Mutating a minibinder against a Nitrososphaera Roadblock/LAMTOR2 protein

The target was a Roadblock/LAMTOR2 domain-containing protein from Nitrososphaera.

Target sequence: MDHASLCKAVAALHGNIQAAVVVSNGEMIARHVRQGVPIPPTTELEKLFMRAEVFVGMTKQSDHLFGRTGYVMTNHEMLDTFIFSIPDNSVLILPIVNPYNHDELLDKVGSLLGVKFGW

Starting binder: SKQEEKMKKWFELFPKLSALLDKVLDKQDEGTLTEDDVEELQSLMDQMADVSGGSYIDRVYIKNGKLKLSSIEFRN

The two are predicted to dock like this:
């Protein structure tokens, strides 16, 4: 599945998903933004992408200590952001607003990515 | 154990990395980001890679006044 198709499929998993974005080497290489969702200024987006890549990259470098990295999640007052490691050193960024079921979301995303997020 | 000591070191370093990254990104917004800032960030990332056993090499650099990330993955 190409990255553009992945973004559309992930965004369709739950009505509260605001967008799905694939980032590689600091660049947005694919996206799907739900209609009506405001897009932050470009400078803010670039910082969000850099933070996402660094956090996943640092966590993956520590797999010898903690086991395989599944995902990184950040919780904010307005929304949650999930950051998944995907092939070719890329990340999938998934902002979602509450309410949603965490386990159901992770199961559905995992099925699309061909991975299982543990418990 | 040595694994427990590495985990403790990793937890000590990660908050420092997060703070340094925020500082670097603030300097990027201000137009004051320098090679020395990026070298400081790279040094901290290298310390974390040492704790992890060196499986991956992350490289940061400046392009057009902006921080960029390039990752080189090695298998252990």
């Amino acid at each position: 599945m190409d990255h553009a198709s992945l973004c559309k499929a992930v965004a369709a998993l739950h009505g509260n998903i605001q967008a799905a974005v694939v980032v590689s080497n600091g660049e947005m290489i694919a996206r799907h933004v739900r209609q009506g969702v405001p897009i932050p200024p470009t400078t803010e987006l670039e910082k969000l992408f850099m933070r996402a890549e660094v956090f996943v990259g640092m966590t993956k470098q520590s797999d010898h200590l903690f086991g395989r990295t599944g995902y990184v999640m950040t919780n904010h007052e307005m929304l949650d952001t999930f950051i998944f490691s995907i092939p070719d050193n890329s990340v999938l960024i998934l902002p979602i607003v509450n309410p949603y079921n965490h386990d159901e979301l992770l199961d559905k995303v995992g099925s699309l990515l061909g991975v299982k997020f543990g418990w | 154990s040595k694994q427990e000591e590495k985990m403790k070191k990793w937890f000590e370093l990660f908050p420092k990395l997060s703070a340094l990254l925020d500082k670097v990104l603030d300097k990027q917004d201000e137009g004051t980001l320098t090679e020395d800032d990026v070298e400081e960030l790279q040094s901290l990332m290298d310390q974390m890679a040492d704790v992890s056993g060196g499986s991956y090499i992350d490289r940061v650099y400046i392009k057009n006044g902006k921080l960029k990330l390039s990752s080189i993955e090695f298998r252990n």

All structures were modelled, and computation rather than experiment decided whether a mutation strengthened binding, weakened it or left it alone.

The first trial put histidine in place of Phe11 and tyrosine in place of Phe14 in the binder's first helix, and computed binding fell sharply. Phe11 had rested against the target's Phe66, and Phe14 against its Phe55 and Met58. The mutant could not be placed reliably. Both mutations brought polar groups to a greasy surface, a plausible cost, but their effects could not be separated. The starting design remained the reference, meaning the best design so far.

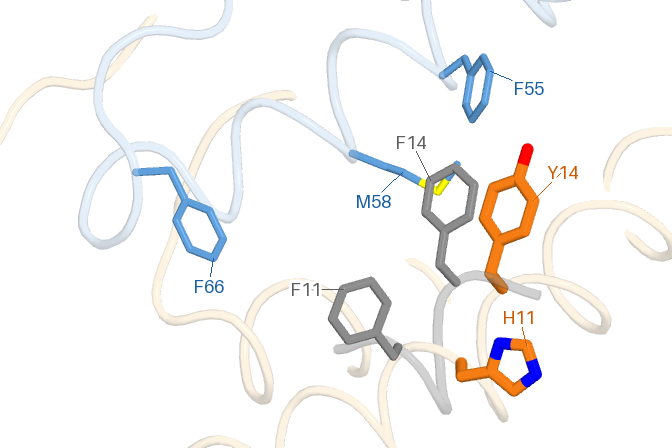
Histidine for Phe11 and tyrosine for Phe14 near the target's Phe55, Met58 and Phe66, with old side chains gray, new ones orange and target residues blue. These views use one predicted model apiece and draw its polar contacts as dashes; the text counts only contacts that most of the models share.

With methionine in place of Phe11 alone, the binder was predicted to bind more weakly, and the mutation was dropped. Again the model gave no dependable complex. Methionine is hydrophobic too, so the flat, rigid ring may have mattered, either against the target's Phe66 or in supporting the binder's own fold.

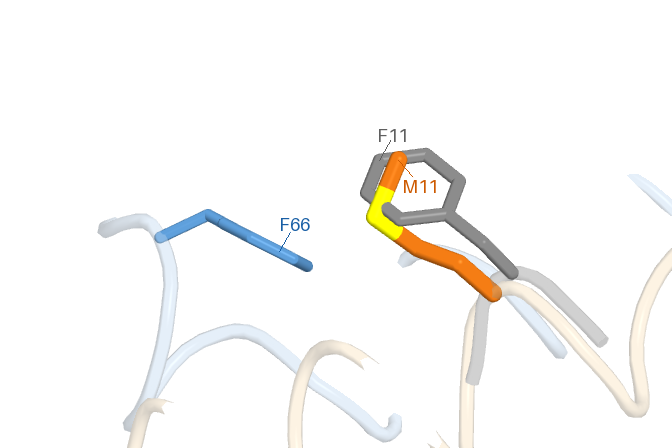
Methionine for Phe11 beside the target's Phe66.

The third trial put alanine in place of both Asp29 in the first helix and Ser52 in the second. Computed binding went up, and this became the reference. Asp29 had formed a salt bridge with the target's Lys47 but also sat near its like-charged Glu44. Alanine removed that repulsion, while the binder's Asp26 took over the bridge. Ser52 had hydrogen-bonded to the target's Gln61 backbone, whereas Ala52 nestled against Gln61. The binder's Trp10 also shifted from the target's Ser62 toward Met58 and Gln61. Either mutation could have supplied the gain.

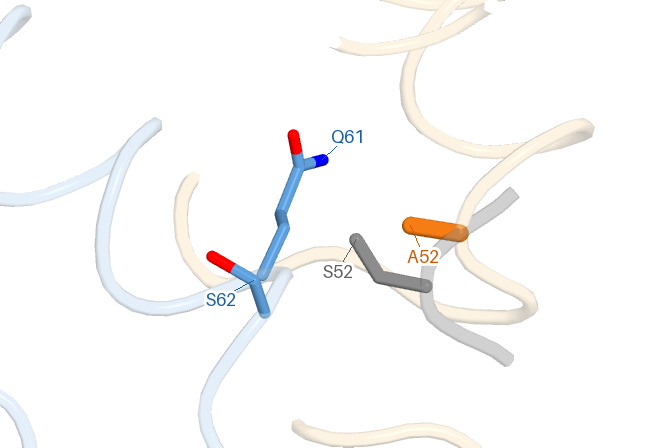
Alanine for Ser52 with the target's Gln61 and Ser62.

Methionine in place of Gln28, in the first helix, raised computed binding again and was carried forward. Glutamine had only grazed the target's Glu46, but methionine lay against both Glu46 and Lys47. Charged residues have hydrocarbon stems, and covering these with a flexible nonpolar side chain probably helped.

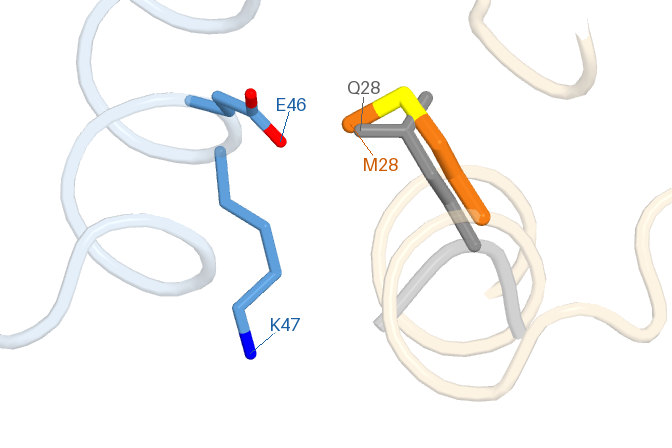
Methionine for Gln28 with the target's Glu46 and Lys47.

Next came tyrosine in place of Leu25 and methionine in place of Phe74, and the binder was predicted to bind much more weakly. Leu25, in the first helix, had fitted against the target's Lys47, Met50 and Arg51, while Phe74 lay in a loop with no lasting target contact. The mutant's position was uncertain. Crowding by the tyrosine ring was a reasonable suspect, though losing Phe74 could have disturbed the binder itself. Neither mutation was kept.

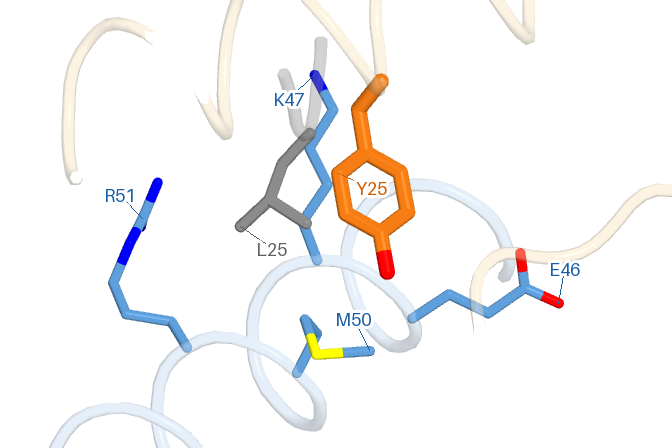
Tyrosine for Leu25 among the target's Glu46, Lys47, Met50 and Arg51.

Arginine in place of Tyr56, on the binder's first strand, left computed binding essentially unchanged, so the reference stood. Tyrosine had touched the target's Gly57, Lys60 and Asn89, with a hydrogen bond to Asn89. Arginine gave up Asn89, kept the other contacts and hydrogen-bonded to the Gly57 backbone, while bringing a positive charge close to Lys60. The gains and losses apparently cancelled.

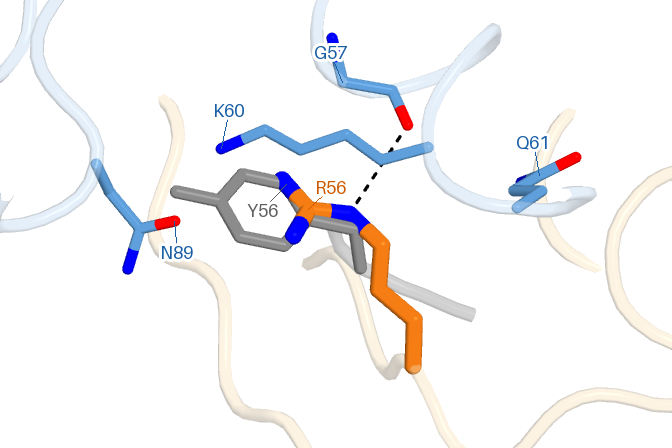
Arginine for Tyr56 near the target's Gly57, Lys60, Gln61 and Asn89.

When phenylalanine went in place of Met48 in the second helix, computed binding dropped steeply, and the mutation was discarded. The ring kept methionine's contact with the target's Met58 and even reached Gln61. However, the binder's Trp10 moved off both residues toward Ser62 and Phe66, and its Phe14 lost touch with the target's Phe55. The bulky ring seemed to win a local contact by unsettling its neighbours.

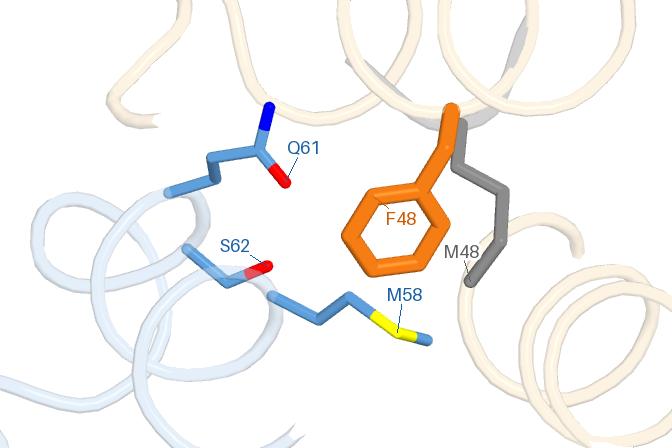
Phenylalanine for Met48 with the target's Met58, Gln61 and Ser62.

The eighth trial put arginine in place of Ala49 in the second helix and lysine in place of Ile57 on the first strand. Computed binding went down, and both were left behind. Arg49 leaned on the target's Gln61, which alanine had hardly reached, but Lys57 did not maintain isoleucine's contact with the target's Gly57. The binder's Trp10 also lost its hydrogen bond to Gln61. New backbone hydrogen bonds to Gln61 apparently did not compensate, though neither mutation could be blamed individually.

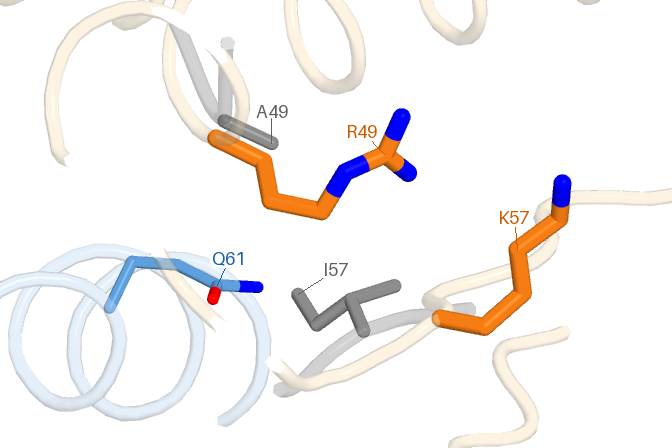
Arginine for Ala49 and lysine for Ile57 with the target's Gln61, the old binder overlaid on the new pose.

Arginine in place of Tyr56 was then combined with lysine in place of Ser71, on the second strand. This pair was predicted to bind more tightly and became the reference. Arg56 again hydrogen-bonded to the target's Gly57 backbone and lay along Lys60. Ser71 had brushed the target's Asn89, and Lys71 made no persistent contact at all. Elsewhere, the binder's Met45 gained a backbone hydrogen bond to Gln61, and its Asp58 met the target's Met58 as its Met48 drew away. Since arginine alone had been neutral, the gain pointed to Lys71 or the combination, but the lysine's contacts did not explain it.

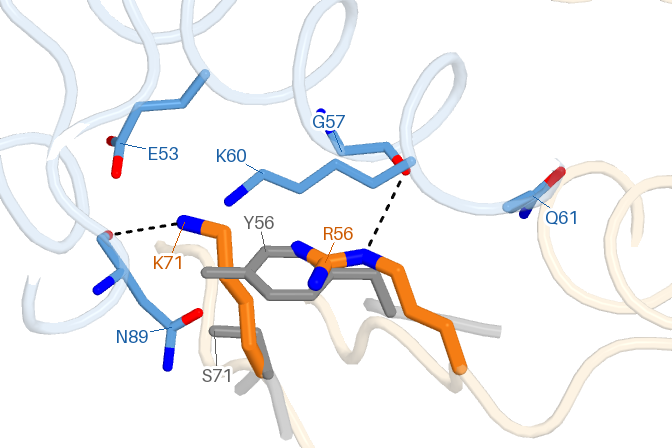
Arginine for Tyr56 and lysine for Ser71 with the target's Glu53, Gly57, Lys60, Gln61 and Asn89.

Glutamate in place of Arg56 lowered computed binding and was not adopted. It did turn the like-charge pairing with the target's Lys60 into a salt bridge. But the hydrogen bond to the Gly57 backbone disappeared, as did the one from the binder's Met45 to Gln61. An exposed salt bridge competes with water, and it may have been worth less than the contacts it replaced.

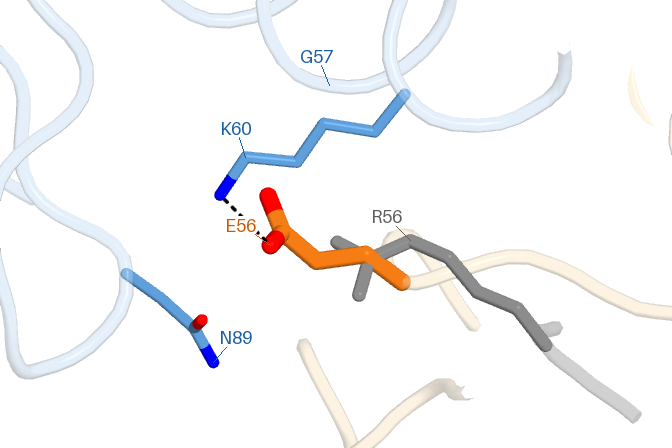
Glutamate for Arg56 near the target's Gly57, Lys60 and Asn89, with the old binder superimposed on the new pose.

With methionine in place of Leu25, the binder was predicted to bind far more weakly than the reference, which stayed. No trustworthy arrangement emerged to replace leucine's fit against the target's Lys47, Met50 and Arg51. Together with the earlier tyrosine variant, this suggested that the site needed leucine's compact, branched shape as well as its greasiness.

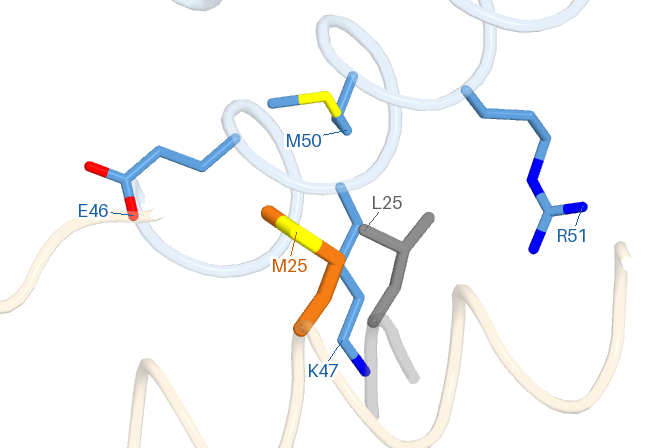
Methionine for Leu25 among the target's Glu46, Lys47, Met50 and Arg51.

The twelfth trial put methionine in place of Gln3 and arginine in place of Leu21, both in the first helix. Computed binding went down a long way, and the pair was rejected. Gln3 had touched the target's Leu65, and Leu21 had sat against its Arg51, Val54 and Phe55. The mutant had no well-defined placement. A positive charge on that largely nonpolar patch, next to Arg51, was the likelier problem, although it was not tested alone.

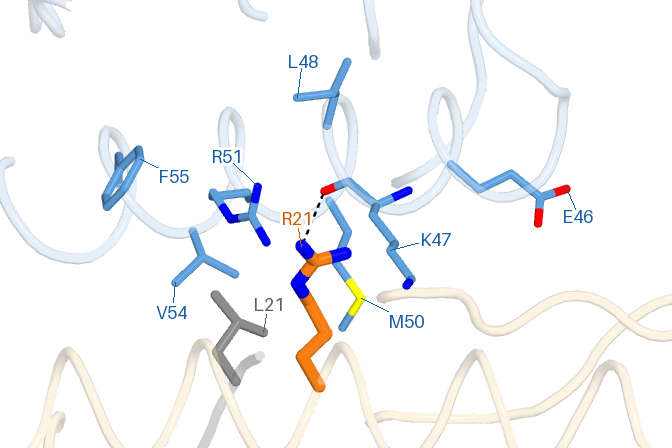
Arginine for Leu21 with the target's Glu46, Lys47, Leu48, Met50, Arg51, Val54 and Phe55.

Isoleucine in place of Leu21 also sent computed binding sharply down and was dropped. The complex was too uncertain to show what became of the contacts with the target's Arg51, Val54 and Phe55. Isoleucine matches leucine in size but branches nearer the backbone, which changes its reach and suits a helix less well. This position appeared to be sensitive to exact shape.

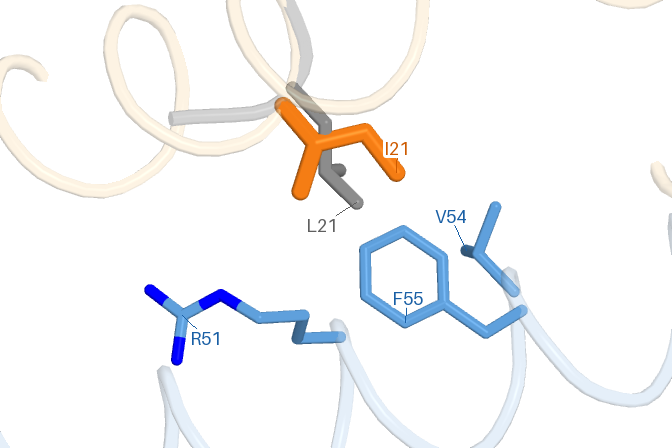
Isoleucine for Leu21 against the target's Arg51, Val54 and Phe55.

Histidine in place of Arg56, together with glutamate in place of Ser70 on the second strand, was predicted to bind much more weakly, leaving the reference as it was. His56 stayed against the target's Lys60 but traded the Gly57 hydrogen bond for bonds to Gln61. Meanwhile, the binder's Trp10 and Met45 lost their own bonds to Gln61, so histidine may have competed with them. Glu70, like serine, only skimmed the target's Asn25, and its share of the loss was unknown.

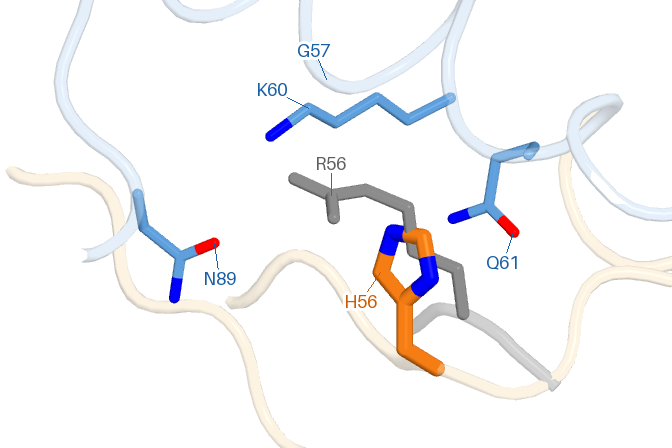
Histidine for Arg56 with the target's Gly57, Lys60, Gln61 and Asn89.

Leucine in place of Met7 and threonine in place of Met48 brought a large fall in computed binding, and neither was retained. Met7, in the first helix, had covered the target's Leu65 and Phe66, while Met48 by now only fringed its Met58 and Gln61. The model could not settle on a binding mode. Leucine may have lacked the reach, or the small, polar threonine may have weakened the second helix.

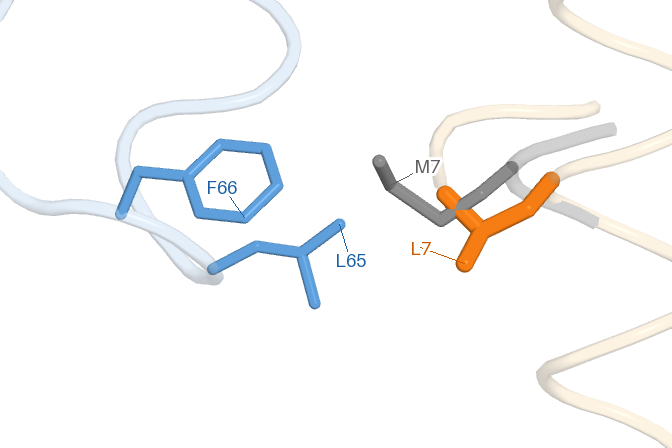
Leucine for Met7 beside the target's Leu65 and Phe66.

After asparagine went in place of Met28 and serine in place of Gly53, computed binding was far lower, so the reference held. Met28 had covered the target's Glu46 and Lys47, and Gly53, in a loop, had lightly touched its His64. No reliable complex resulted. A short polar residue at 28 would plausibly undo methionine's earlier gain, but the loop may also have needed glycine's backbone freedom.

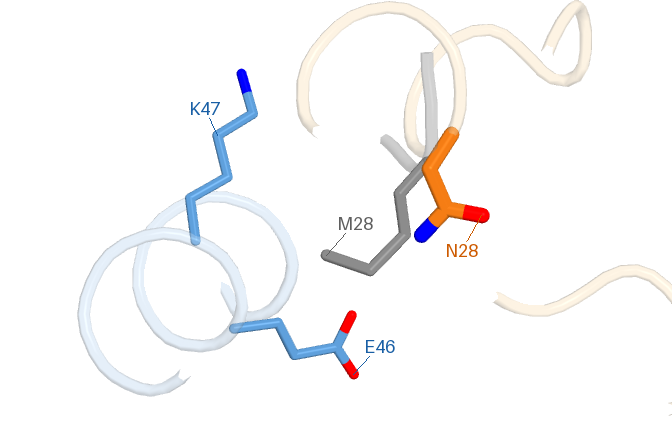
Asparagine for Met28 with the target's Glu46 and Lys47.

The seventeenth trial paired glutamate in place of Arg56 with arginine in place of Lys66, on the second strand. It was predicted to bind much more weakly and was set aside. This time Glu56 scarcely reached the target's Lys60 and Gln61. Arg66 kept lysine's salt bridge with the target's Glu46 but not its close packing, and the binder's Met28 and Ala29 lost their contacts in that area. The fall exceeded that for glutamate alone, suggesting that arginine's broader tip added a cost.

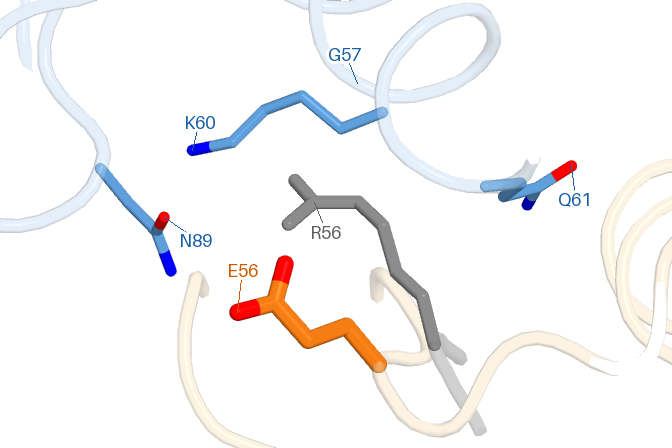
Glutamate for Arg56 near the target's Gly57, Lys60, Gln61 and Asn89.

The best design overall came from the ninth trial, carrying Met28, Ala29, Ala52, Arg56 and Lys71. It was predicted to bind far more tightly than the starting binder, with a confidently modelled interface.

Final binder: SKQEEKMKKWFELFPKLSALLDKVLDKMAEGTLTEDDVEELQSLMDQMADVAGGSRIDRVYIKNGKLKLSKIEFRN

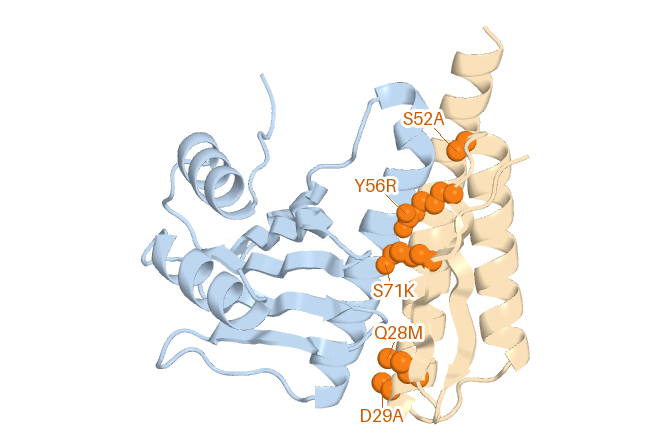
The whole final complex, with the target pale blue, the binder pale orange and side chains that differ from the start as orange spheres.

For this target, the predictions favored a closely fitted hydrophobic face on the binder's first helix. Leu21 and Leu25 covered the target's stretch from Lys47 to Phe55, and even conservative replacements fared badly. Met7, Trp10, Phe14 and Leu17 continued that face over the target's Phe55, Met58, Leu65 and Phe66. Phenylalanine was also preferred at binder position 11, though it was not a steady contact in the final model.

Around that face, the predictions favored methionine at binder position 28, with alanines at 29 and 52 as a pair. Salt bridges joined the binder's Asp22, Asp26, Lys66 and Lys68 to the target's Arg51, Lys47, Glu46 and Glu27, respectively. Position 56 accepted tyrosine or arginine, and the best result combined arginine with Lys71. The things to avoid were polar or reshaped side chains on the hydrophobic face, a bulky ring at 48, glutamate at 56 despite the neighbouring target lysine, and mutations that cost Trp10 its hydrogen bond to the target's Gln61.